# Designing a minibinder for a DUF4364 domain-containing protein

The target was a DUF4364 domain-containing protein from Eubacteriales.

Target sequence: MSSIENSRELAENKLILLYIIHNLESPVTNLLITKIILENKLMNYIFLQQYLDELCEGKFLTKIDSDEKLSYSISSAGKQSLEYFTSLIPAGIKARIDEALNKYKKSKKNEINIQSDFVAVKENEYIVSLRICEGSFTYIDLKMSVGSRNDANKICDNWAQNSEKLYSKILSALTDTGNDNFGK

Starting binder: MSLEKVLRRAKGLFSEEEIEKILEKAEEVAEKDDKELAKRILEKMDKREAFLFMQLLMAIIVIKEEEEEEQ

All structures and binding effects described here were computed by a prediction model, and none was measured in the laboratory.

## Trial 1: L13->S

L13->S, in the binder's first helix, was predicted to be harmless. The leucine had rested against target I4, whereas the small, polar serine found no lasting partner. Binder R48 also lost touch with target I4, and binder F51 with target R8, so these contacts appeared dispensable. The starting design remained the current lead.

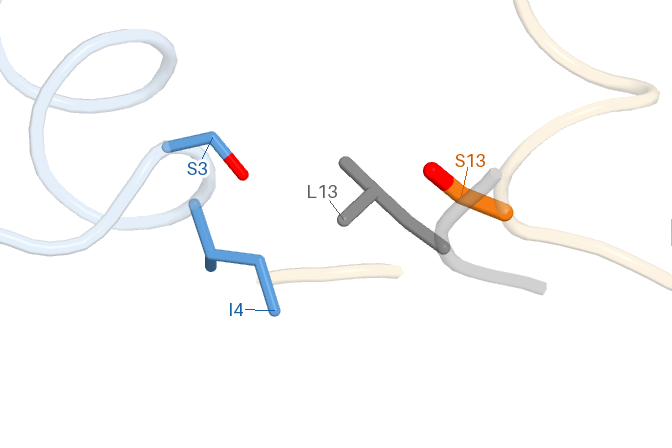
L13->S near target S3 and I4, with the old side chain in gray, the new one in orange and target residues in blue. In every panel, a dashed line is a polar contact in that particular model; the text counts only contacts that most of the models share.

## Trial 2: M1->S + E36->A + I61->T

With M1->S + E36->A + I61->T, predicted affinity fell. Binder I61, in helix 4, had lain against target A77, Q80 and Y84, but the smaller, more polar threonine only grazed Q80. Serine gave up M1's faint contact with target G58 and F60, and binder position 36 had no regular partner in either form. Lost packing at position 61 was the likeliest cause, although the combination could not prove it.

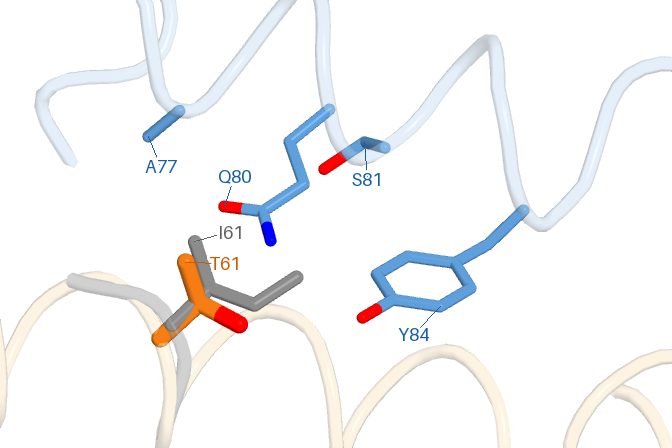
I61->T with target A77, Q80, S81 and Y84.

## Trial 3: R8->N + K35->A + F53->R

R8->N + K35->A + F53->R came out far behind in the prediction, and the binder could no longer be placed reliably. Binder R8 had made no consistent target contact. Binder K35, in helix 3, had touched target Y84 and formed a salt bridge with E83, while binder F53, in helix 4, had met target F85. Removing the bridge or putting a charge beside that hydrophobic ring could each have contributed.

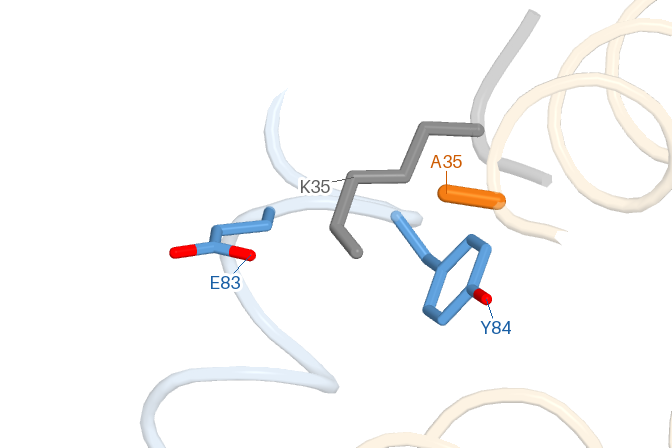
K35->A beside target E83 and Y84, with the variant superimposed on the earlier design's pose.

## Trial 4: V29->K

The calculation strongly disfavored V29->K, which left the binding pose uncertain. The valine, in binder helix 2, had nestled against target Y84. A long, charged lysine probably suited this hydrophobic contact poorly, and may also have disturbed the binder's own packing.

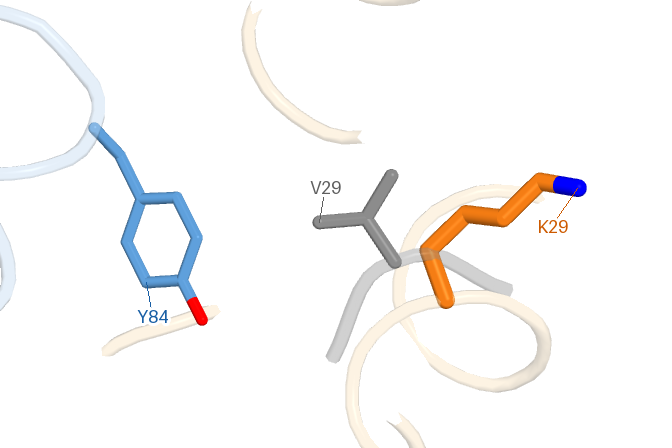
V29->K next to target Y84.

## Trial 5: L13->A + V62->M

L13->A + V62->M was inferior by the score. Alanine preserved the contact with target I4. In binder helix 4, V62 had sat against target K59 and F60, but the longer methionine touched G58 instead. Since position 13 had already tolerated serine, suspicion fell mainly on the loss of valine's compact fit against this target loop.

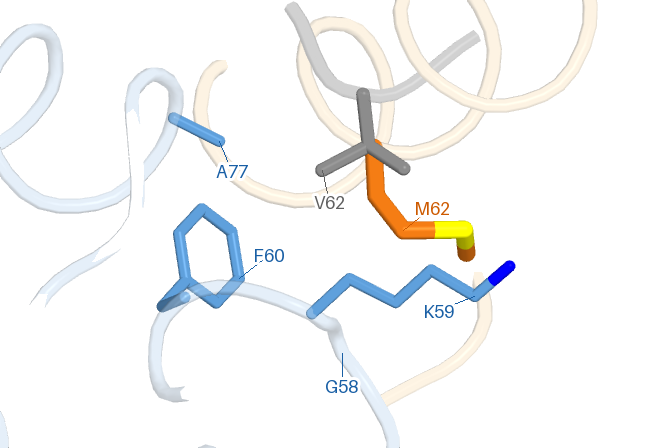
V62->M with target G58, K59, F60 and A77.

## Trial 6: F51->V

Predicted affinity rose with F51->V, and this variant became the current lead. The phenylalanine, in binder helix 4, had reached target R8, A11 and L88, whereas valine lay against S7 and R8. The smaller side chain may have let the binder settle more comfortably against the target helix, though the contacts alone did not establish this.

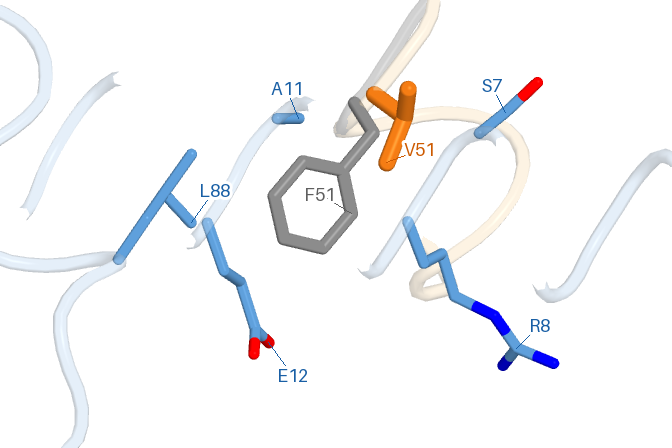
F51->V among target S7, R8, A11, E12 and L88.

## Trial 7: K35->R + R48->K

K35->R + R48->K was predicted to be harmful. In the current lead, binder K35 simply touched target E83; arginine added a salt bridge to it and a contact with Y84. At binder position 48, lysine met target I4 just as arginine had. Both mutations preserved charge, and the contacts did not explain the decline.

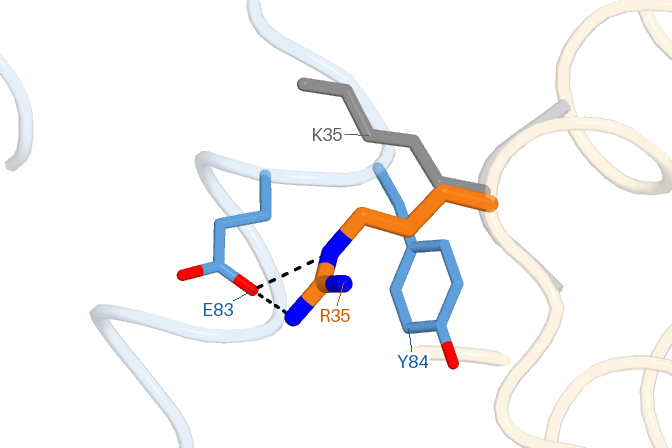
K35->R beside target E83 and Y84.

## Trial 8: M58->W

Predicted affinity fell sharply with M58->W. The methionine, midway along binder helix 4, had fitted against target F60, S81 and F85. Tryptophan kept those partners, reached K14 and L15, and hydrogen-bonded to S81. However, binder V62 lost target K59, and binder E65 no longer lay against target S76. The rigid, bulky ring probably gained its contacts by displacing the rest of the helix.

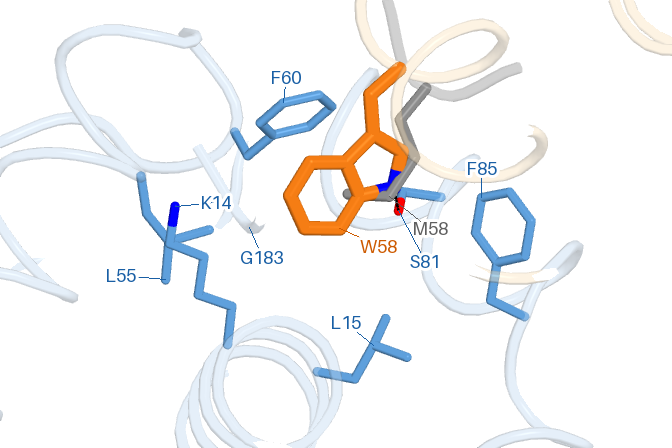
M58->W surrounded by target residues including K14, L15, F60, S81 and F85.

## Trial 9: K35->Y

K35->Y came out level in the prediction and was not retained. Where lysine had touched target E83, tyrosine spread across Q80, E83 and Y84. A positive charge was therefore apparently unnecessary here, and the broader aromatic contact offered no evident advantage.

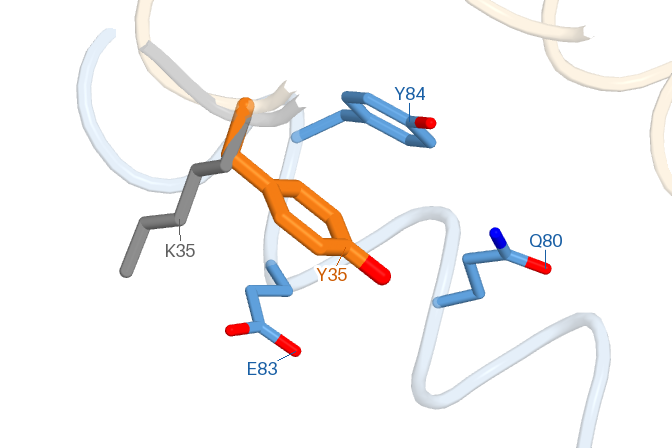
K35->Y with target Q80, E83 and Y84.

## Trial 10: L13->V + L57->Y

L13->V + L57->Y left predicted affinity about the same, so the current lead stood. Valine maintained the contact with target I4. In binder helix 4, tyrosine kept L57's partners, target Y84 and F85, while adding contact with S81 and a hydrogen bond to Q80.

The pose also shifted. Gains included a salt bridge from binder E69 to target K59, while binder K47, V51 and M58 lost target R8, S7 and S81, respectively. These exchanges may have cancelled out.

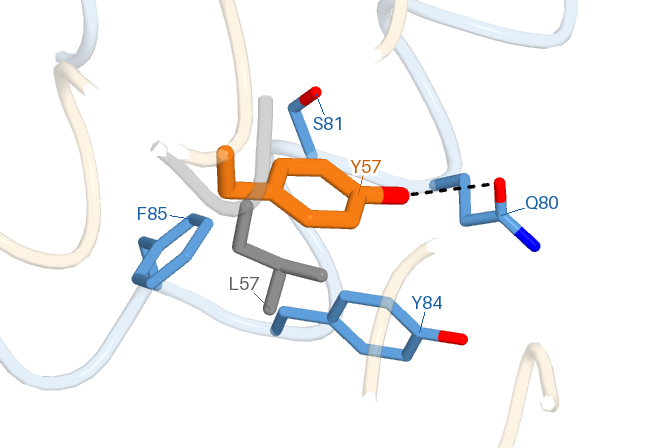
L57->Y with target Q80, S81, Y84 and F85.

## Trial 11: S2->R + L42->M

S2->R + L42->M was superior by the score and became the current lead. In helix 3, binder L42 had touched target F85 and L88, while methionine touched only F85. Near the binder's N terminus, S2 had lacked a regular partner, and arginine placed a like charge near target K59. Binder E66 also lost a salt bridge to that lysine.

These changes hardly explained a gain, but binder V29 and D34 acquired backbone hydrogen bonds to target Y84. Better seating around that tyrosine was a plausible reason, though neither mutation could be credited alone.

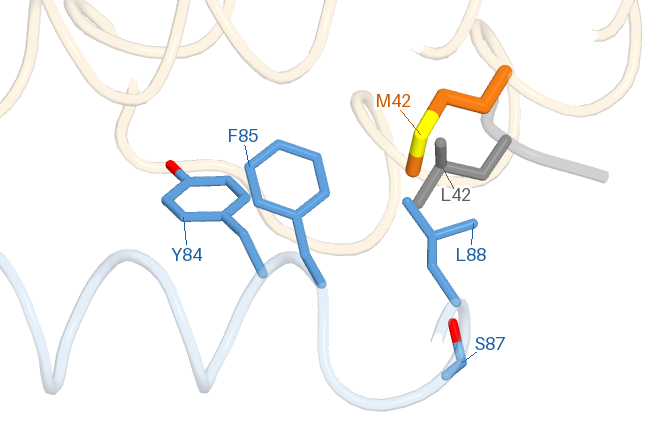
L42->M near target Y84, F85, S87 and L88.

## Trial 12: R2->M

The calculation disfavored R2->M. Methionine removed the like-charge pairing with target K59 and touched F60, and binder K5 gained a salt bridge to target E57. In helix 4, however, binder F53 lost target F85 and binder M54 lost target L15. The local gains may have come at the expense of central hydrophobic packing, and arginine was kept.

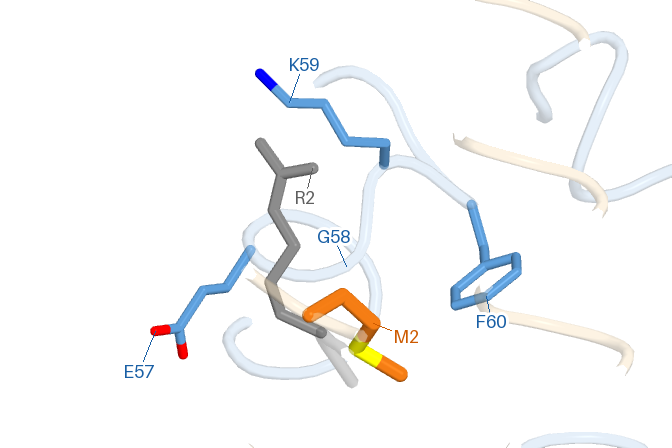
R2->M beside target E57, G58, K59 and F60.

## Trial 13: D34->S

D34->S, in the loop before binder helix 3, was predicted to be very harmful. Serine preserved this position's backbone hydrogen bond to target Y84, but the one from binder V29 disappeared. Aspartate often stabilizes the start of a helix and may have shaped this loop, although the modest contact changes did not fully explain so large a drop.

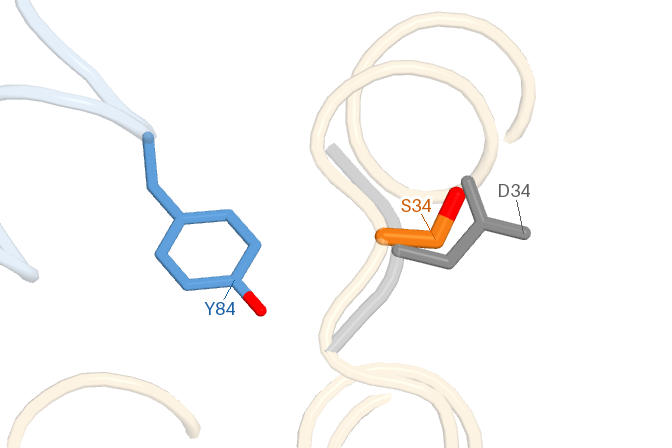
D34->S next to target Y84.

## Trial 14: K47->D + A50->I + E68->A

K47->D + A50->I + E68->A, all in binder helix 4, came out ahead in the prediction and became the current lead. Binder K47 had placed a positive charge near target R8; aspartate turned that pairing into a salt bridge. Isoleucine reached target L88, which A50 had not consistently touched. Binder position 68 stayed clear of the target. Charge complementarity and added hydrophobic packing were both plausible contributors, but neither was tested separately.

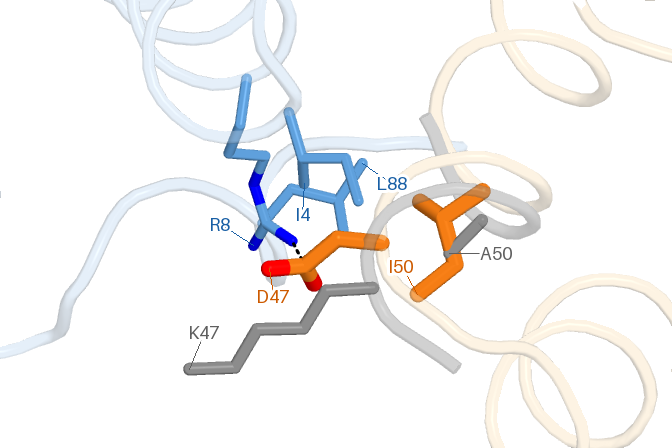
K47->D and A50->I with target I4, R8 and L88.

## Trial 15: M1->F + R9->V + I50->T

M1->F + R9->V + I50->T was neutral by the score and was not adopted. Phenylalanine met target K14 and F60, where M1 had only brushed G58 and F60. Binder position 9 had no lasting partner before or after. Threonine, branched like isoleucine, preserved the contact with target L88. Position 50 thus seemed to accept some polarity, unless another mutation masked a cost.

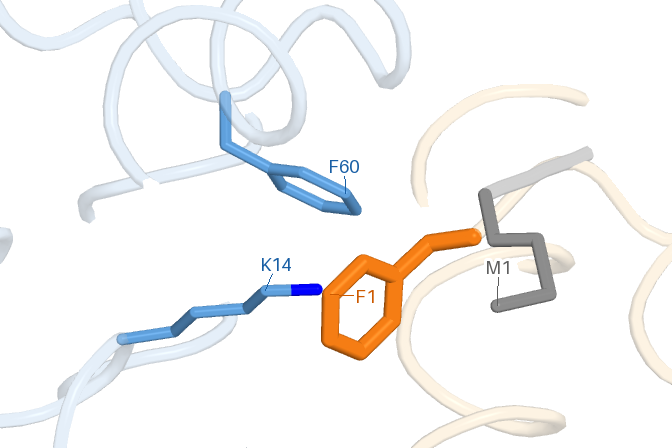
M1->F beside target K14 and F60.

## The final design

The best design was that of trial 14, carrying S2->R + L42->M + K47->D + A50->I + F51->V + E68->A. It was far superior to the starting binder by the score, and its interface was predicted with confidence.

Final binder: MRLEKVLRRAKGLFSEEEIEKILEKAEEVAEKDDKELAKRIMEKMDDREIVLFMQLLMAIIVIKEEEAEEQ

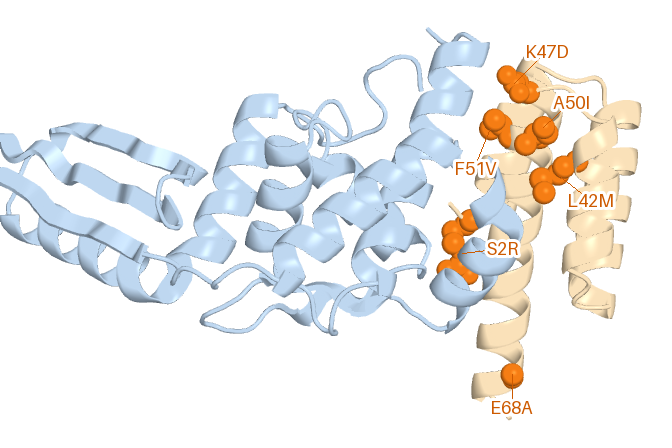
The final complex, with the target in pale blue, the binder in pale orange and side chains that differ from the start as orange spheres.

## What the predictions favored

Binder helix 4 carried most of the modelled interface. Its F53, M54, L57 and M58, joined by M42 from helix 3, formed a hydrophobic cluster around target F85. Binder I61 met target A77, Q80 and Y84, compact V62 met K59 and F60, and E65 hydrogen-bonded to S76 and the backbone of A77. Target Y84 was another anchor, held by binder V29, D33, K35 and A38.

The predictions favored valine over phenylalanine at binder position 51, flexible methionine over tryptophan at 58, and retention of V29, D34 and R2. With less certainty, they favored an acidic residue at 47 facing target R8 and a branched side chain at 50 reaching target L88. Binder position 13 was permissive, and 35 accepted tyrosine.

The clearest choices to avoid were lysine at 29, serine at 34 and tryptophan at 58. Arginine at 53, threonine at 61 and methionine at 62 were also suspect, though tested only in combinations. Extra contacts did not reliably raise predicted affinity, particularly when existing packing was lost.